Mutating a nanobody against a bacterial winged helix-turn-helix protein

The target is a bacterial winged helix-turn-helix domain-containing protein: MFKERREYMTELNPFKDNDPAIIQRLVFNLLNKGGKYSSADISIKLHISDPRGHIAKLRQKGVPILDEWCVSELGNRYKRYFIL

The starting nanobody, numbered sequentially along the chain, is: QVQLVETGGGLVQAGGSLRLSCAASGRTISNYLIAWFRQAPGTEREFVALITWNGSTLYADSVKGRFVISRDNDKNMAYLQMNSLKSEDTAIYYCGAVDVRRSGSPRDPSDYQYWGQGTQVTVSS

Structure prediction before any mutation:
């Protein structure tokens, strides 16, 4: 049962040929490898200043990017993003 | 526009099993994230399990290993197989749906666009 579901989900490519969204591709590739990343994590890893704008556009393309609330050591709430 | 109807609830002894069904109508759920929540009297709705449009799943720690969520897009159905039931599982179970393009924090019941009426699950000791 799980094998067939994984095969169904292995073709996650939201980009058409010649799509100029280079930064969106980088954000997508990072999240699609697995793991959970805050906006700050993505900014540091990819050297970009506004990952949330790119995440919003990926969601509009149908990418199942989910988020969850986390609490920092200083007590501030922030979100981590992930693709299951 | 999407109507959800839960069935399959009932009375069951601890250690037993139930299978809940969530029948959708109005639109196909193929682009929807589907989740089960539950609510006991005097509590807020609590996340149980979700399944994405691409078939990935996530479970609450309290049900992991005992419950299995699945979906059948051709029949416009989602399911929750509940095994090894405990008295703490007693609740009204709701299915919820949200378009993947609107999804954000799927453990939060306010994230969901559509809800069914609920089905009662009662686990006796």
């Amino acid at each position: 049962m799980f094998k067939e579901r994984r095969e169904y989900m292995t073709e996650l490519n939201p980009f058409k040929d010649n799509d100029p969204a280079i930064i969106q591709r980088l954000v997508f590739n990072l999240l699609n490898k697995g793991g959970k990343y805050s906006s700050a994590d993505i900014s540091i890893k990819l050297h970009i200043s506004d990952p949330r704008g790119h995440i919003a556009k990926l969601r509009q393309k149908g990418v199942p990017i989910l988020d969850e609330w986390c609490v920092s050591e200083l007590g501030n709430r922030y979100k981590r993003y992930f693709i299951l | 526009q999407v109507q959800l109807v839960e069935t399959g609830g009932g009375l069951v002894q601890a250690g037993g099993s139930l299978r809940l069904s969530c029948a959708a109508s109005g639109r196909t759920i193929s682009n929807y994230l589907i989740a089960w929540f539950r609510q006991a009297p005097g509590t807020e709705r609590e996340f149980v399990a979700l399944i994405t449009w691409n078939g990935s799943t996530l479970y609450a720690d309290s049900v992991k290993g005992r419950f299995v969520i699945s979906r059948d897009n051709d029949k416009n159905m989602a399911y929750l197989q509940m095994n090894s039931l405990k008295s703490e599982d007693t609740a009204i179970y709701y299915c919820g749906a949200v378009d993947v393009r609107r999804s954000g924090s799927p453990r939060d019941p306010s994230d969901y666009q559509y809800w069914g009426q609920g089905t009662q699950v009662t686990v006796s000791s």

All structures and binding effects here are computed, not measured, and could be mistaken.

If the binder is given I51D, it is predicted to bind the target worse. I51, in CDR2, has no steady target contact, yet with aspartate the complex can't be modelled confidently. This position usually faces a nanobody's core, where a charge could unsettle the loop. The starting design remains the incumbent, the best so far.

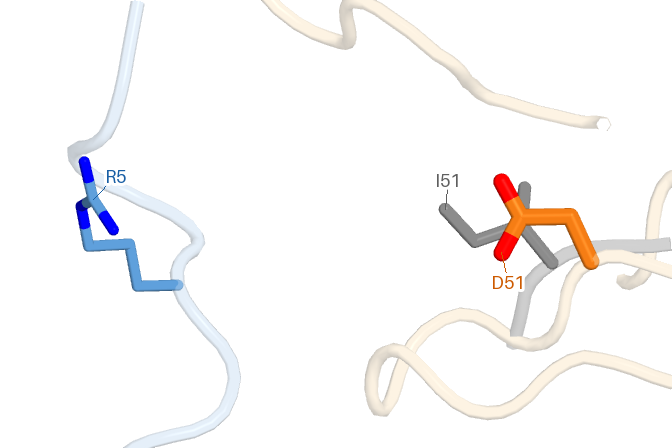
I51D near target R5, with the old side chain gray, the new one orange and target residues blue. Each close-up shows one of several predicted models, with close polar atoms joined by dashes; the text goes by what most predictions agree on, which may be fewer bonds.

Put simply, I51Q is predicted to make this binder stick much less tightly. Again there is no target contact to lose, and again the binding mode becomes uncertain. Glutamine is neutral, so the likelier problem with both substitutions is putting a polar group where a hydrophobic one belongs.

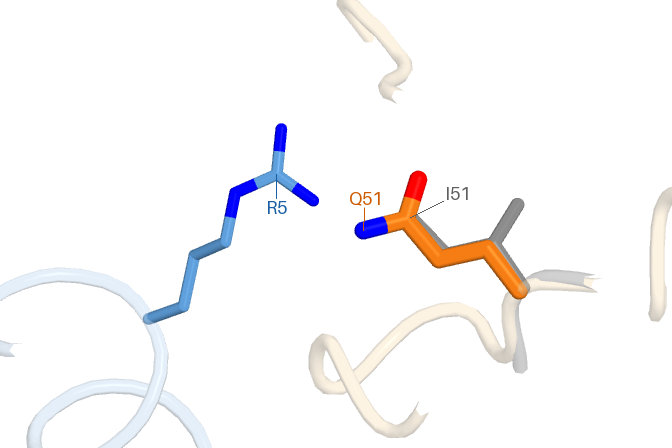
I51Q laid onto the earlier pose, near target R5.

In the G104F+S105N variant, the modelled bond with the target is weaker than in the incumbent. Both CDR3 residues normally hydrogen-bond to target D67, G104 backbone to backbone. The variant has no dependable placement. Phenylalanine may restrict a backbone that needs glycine's freedom, or asparagine may overshoot serine's partner, but the effects can't be separated.

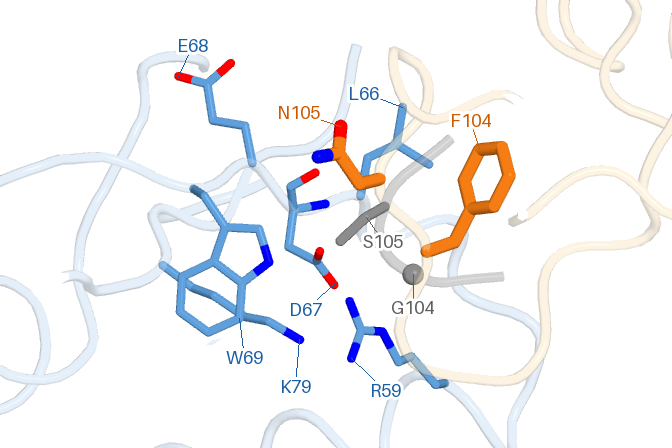
G104F+S105N with target R59, L66, D67, E68, W69 and K79.

After W53Y+S56W, the binder is expected to hold on far more loosely than the incumbent does. In CDR2, W53 lies against target L12 and P64, while S56 touches target L84 and hydrogen-bonds to its backbone. With one ring shrunk and a bulky one added, no clear docking emerges. Either mutation could be responsible.

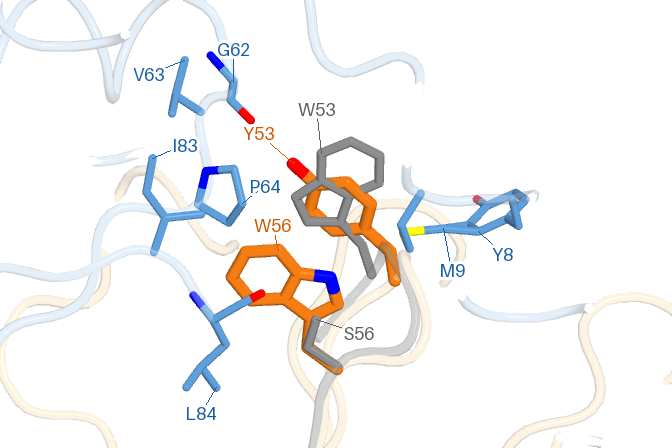
W53Y+S56W laid onto the earlier pose, with target Y8, M9, P64 and L84.

Given L33I+R101G, the binder is predicted to bind much worse. L33 in CDR1 rests on target L66, and R101 in CDR3 grazes target R59, Q60 and G62. The variant's position is unresolved. Isoleucine's earlier branch might spoil the packing, or glycine might leave CDR3 too floppy.

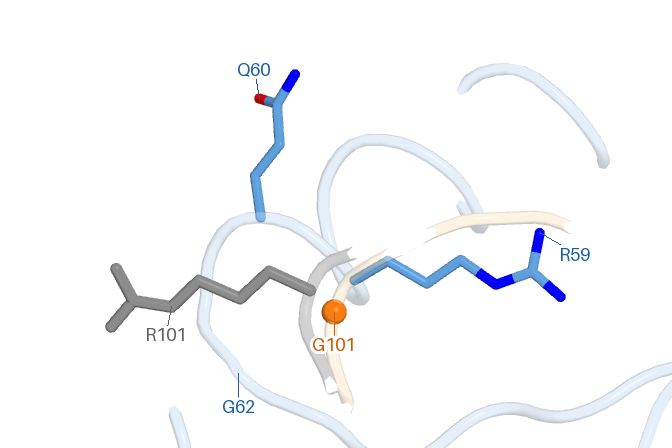
R101G laid onto the earlier pose, with target R59, Q60 and G62.

L50W makes the predicted grip far weaker. The CDR2 leucine only brushes target L84, and tryptophan leaves the binder without a reliable fit. Apparently a light contact doesn't mean there is room for a large, rigid ring.

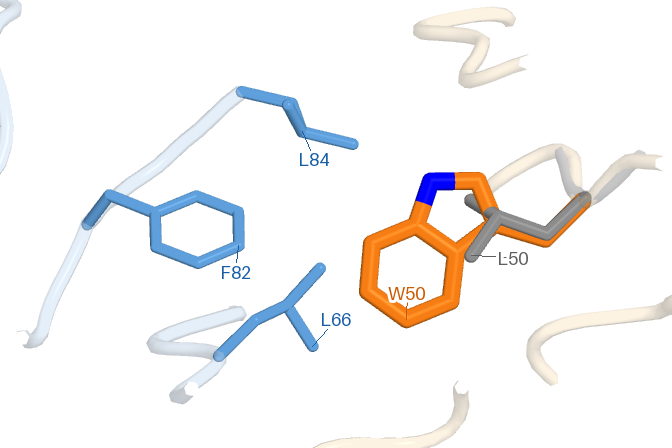
L50W laid onto the earlier pose, with target L66, F82 and L84.

In the G55N variant, computed binding is about as strong as in the incumbent. Neither residue keeps a steady target contact at this CDR2 position. Asparagine often substitutes for glycine in turns, which may explain the tolerance. With no gain, it isn't carried forward.

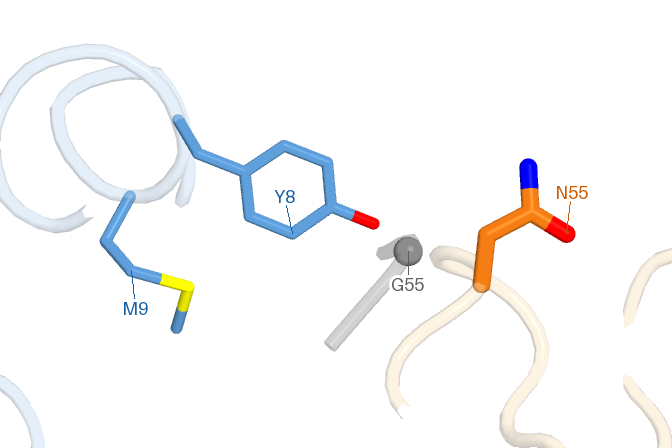
G55N near target Y8 and M9.

After S105V, the binder is predicted to hold on much more loosely. Serine hydrogen-bonds to target D67, whereas the valine variant has no convincing bound arrangement. Valine is only a little larger but has no hydroxyl, so this acidic spot seems to need a small polar partner.

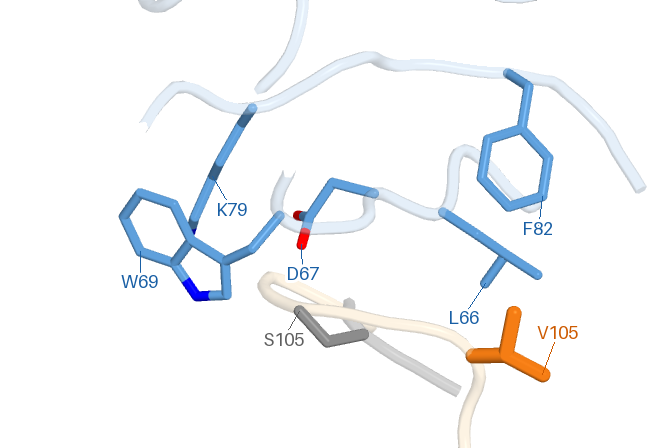
S105V with target L66, D67, W69, K79 and F82.

With L50V, the binder is expected to bind about the same. The shorter side chain gives up leucine's faint touch on target L84 at no evident cost. Set beside L50W, this suggests the position tolerates shrinking better than growing. The incumbent keeps its leucine.

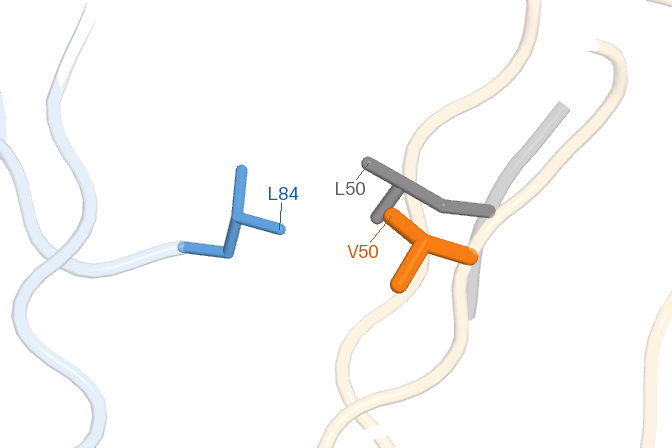
L50V beside target L84.

Simply put, S56D should make the binder stick far less tightly, going by the prediction. Serine sits against target L84 and bonds to its backbone, but aspartate yields no trustworthy complex. A larger, charged group probably suits such close quarters poorly, especially as L84 ends the modelled chain and may present its own carboxylate.

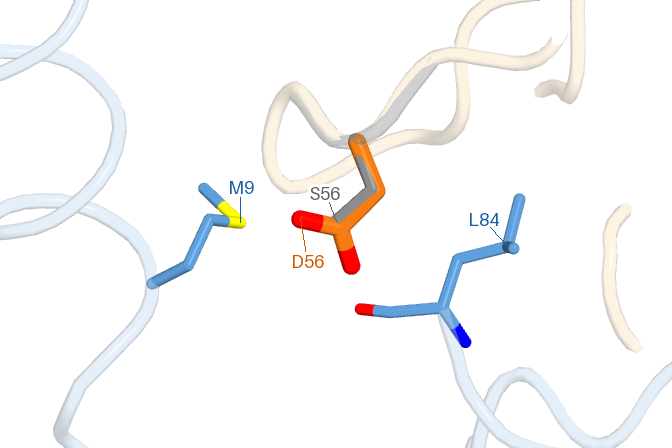
S56D laid onto the earlier pose, with target M9 and L84.

In the N54M+S56Y variant, the predicted bond is much weaker than in the incumbent. N54 in CDR2 skims target Y8 and M9, and S56 meets target L84. Their replacements leave the docking in doubt. Methionine's share is unknown, but every enlargement of position 56 so far has fared badly, which hints at crowding.

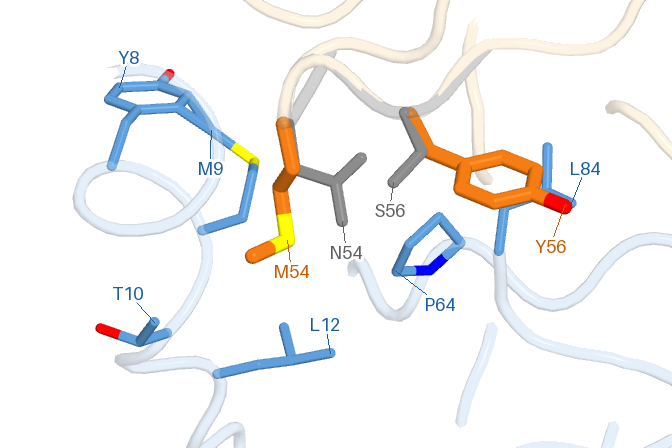
N54M+S56Y laid onto the earlier pose, with target Y8, M9, L12, P64 and L84.

After W53I+S105M, the modelled hold is far looser than the incumbent's. The mutations remove the ring lying on target L12 and P64 and the hydroxyl available to target D67, and no firm placement results. Since S105V is damaging alone, methionine could be enough to explain this, so the cost of W53I stays open.

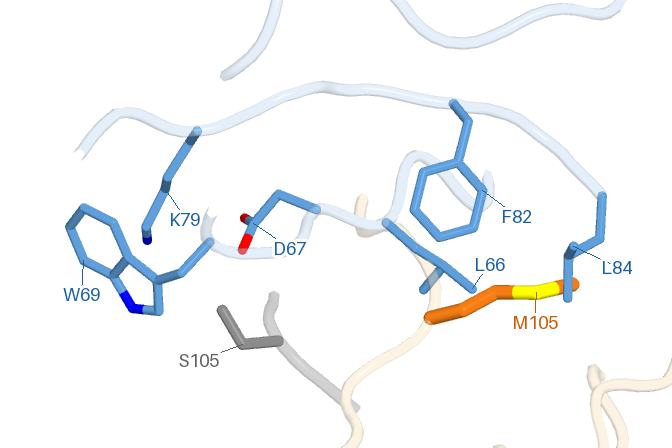
S105M laid onto the earlier pose, with target L66, D67, K79 and F82.

If the binder gets I51V+V100P, it is expected to bind worse. I51 has no steady target contact, while V100 in CDR3 leans on target P64. The variant can't be positioned with confidence. Proline's backbone restriction looks more disruptive than trimming isoleucine to valine, though neither is tested alone. The starting design is still the incumbent.

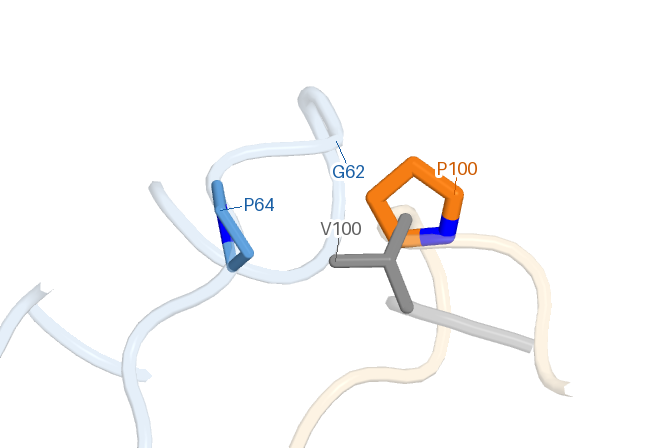
V100P with target G62 and P64.

Put simply, P106W is predicted to make this binder stick much more tightly. The CDR3 proline packs against target L66. Tryptophan keeps that contact and adds a hydrogen bond to the backbone of target D67. The binder also shifts, so that its T52 meets target P64, its R101 backbone hydrogen-bonds to target Q60, and its R107 forms a salt bridge with target E68.

Tryptophan offers a broad nonpolar face and a hydrogen-bond donor, a plausible match for a strand with exposed leucine and backbone. Some of the gain probably comes from the repositioning. This variant becomes the incumbent.

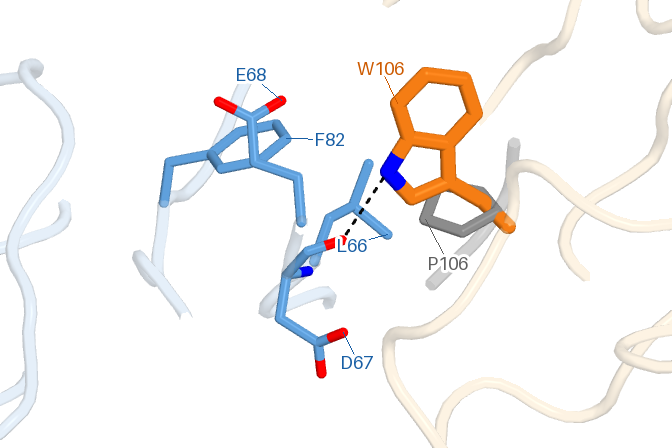
P106W with target L66, D67, E68 and F82.

In the S56G variant, built on P106W, the computed bond is stronger than in the incumbent. Serine's packing and backbone hydrogen bond with target L84 give way to glancing contacts with target K3 and L84. Those lighter contacts don't explain the gain. Perhaps removing the side chain relieves crowding or lets CDR2 relax, which would fit the poor results with aspartate, tyrosine and tryptophan. S56G is carried forward.

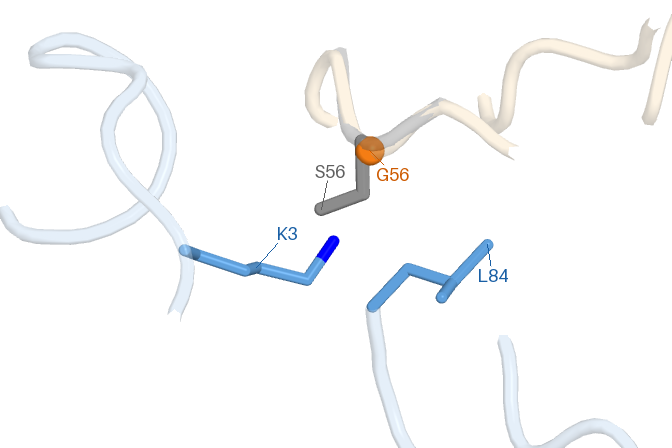
S56G with target K3 and L84, the old binder laid onto the new pose.

After L33Y+T52S, the binder is expected to hold on far more loosely than the incumbent does. L33 rests on target L66, and T52 in CDR2 on target P64. The variant has no well-defined way of binding. Tyrosine adds bulk and serine removes a methyl group that may supply the packing, so this pair alone can't assign blame.

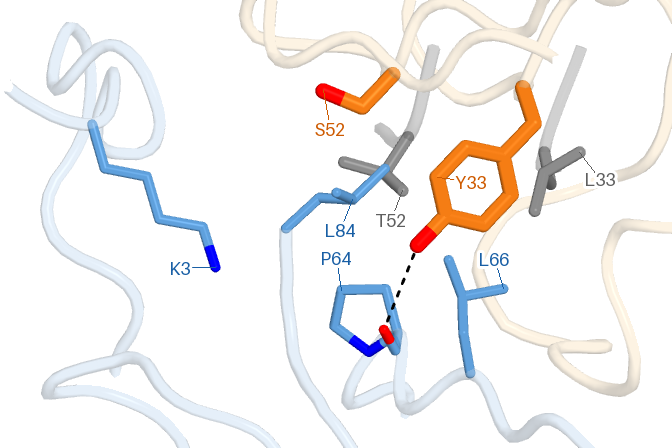
L33Y+T52S with target K3, P64, L66 and L84.

Given L33Y+V98L, the binder is predicted to bind better. Where leucine reaches only target L66, Y33 covers target P64 as well and hydrogen-bonds to the backbone of target I65. Position 98, in CDR3, has no steady target contact either way. Elsewhere, binder V100 moves from target P64 to G62, S105 gains a hydrogen bond to target K79, and W106 gains one to target E68.

Tyrosine's ring and hydroxyl seem well suited to this mix of nonpolar side chains and open backbone, but L98 could be helping indirectly, so the credit is shared. The result also casts suspicion on T52S in the previous variant, unless Y33 needs L98 to fit. Both mutations, L33Y and V98L, are kept.

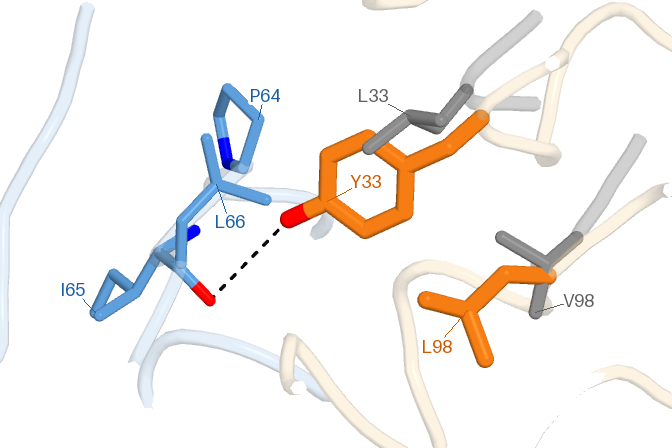
L33Y+V98L with target P64, I65 and L66.

The best design is therefore L33Y+S56G+V98L+P106W, which has a confidently modelled interface and is predicted to bind far better than the start. Its sequence is: QVQLVETGGGLVQAGGSLRLSCAASGRTISNYYIAWFRQAPGTEREFVALITWNGGTLYADSVKGRFVISRDNDKNMAYLQMNSLKSEDTAIYYCGALDVRRSGSWRDPSDYQYWGQGTQVTVSS

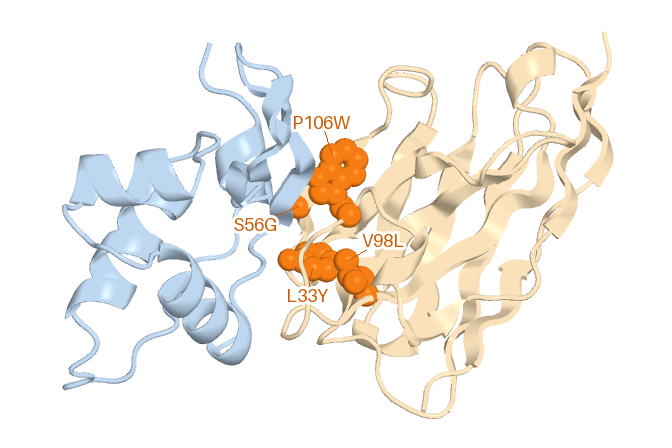
The whole final complex, with the target pale blue, the binder pale orange and the changed side chains as orange spheres.

The predictions favor a binder that covers the target's P64 to E68 stretch with aromatic side chains that can also hydrogen-bond. Binder W106 is the best-supported gain, ending up against target L66, E68 and F82 and bonded to E68 and the D67 backbone. Binder Y33, in the company of L98, covers target P64 and L66, with L50 adding packing on L66 and T52 on P64.

Around these, the models favor a small hydroxyl at binder position 105 for target D67 and K79, and keeping G104 for its backbone bond to D67. Binder W53 lies on target L12 and bonds to the G62 backbone, V100 meets target G62, and R101 meets target R59 and Q60. Keeping them looks prudent, although G104, W53, V100, R101 and T52 are only ever changed in pairs with other mutations.

The predictions prefer glycine at binder position 56, a modest aliphatic residue at 50 and isoleucine at 51. They argue against bulk or negative charge at 56, tryptophan at 50, polar residues at 51 and nonpolar ones at 105.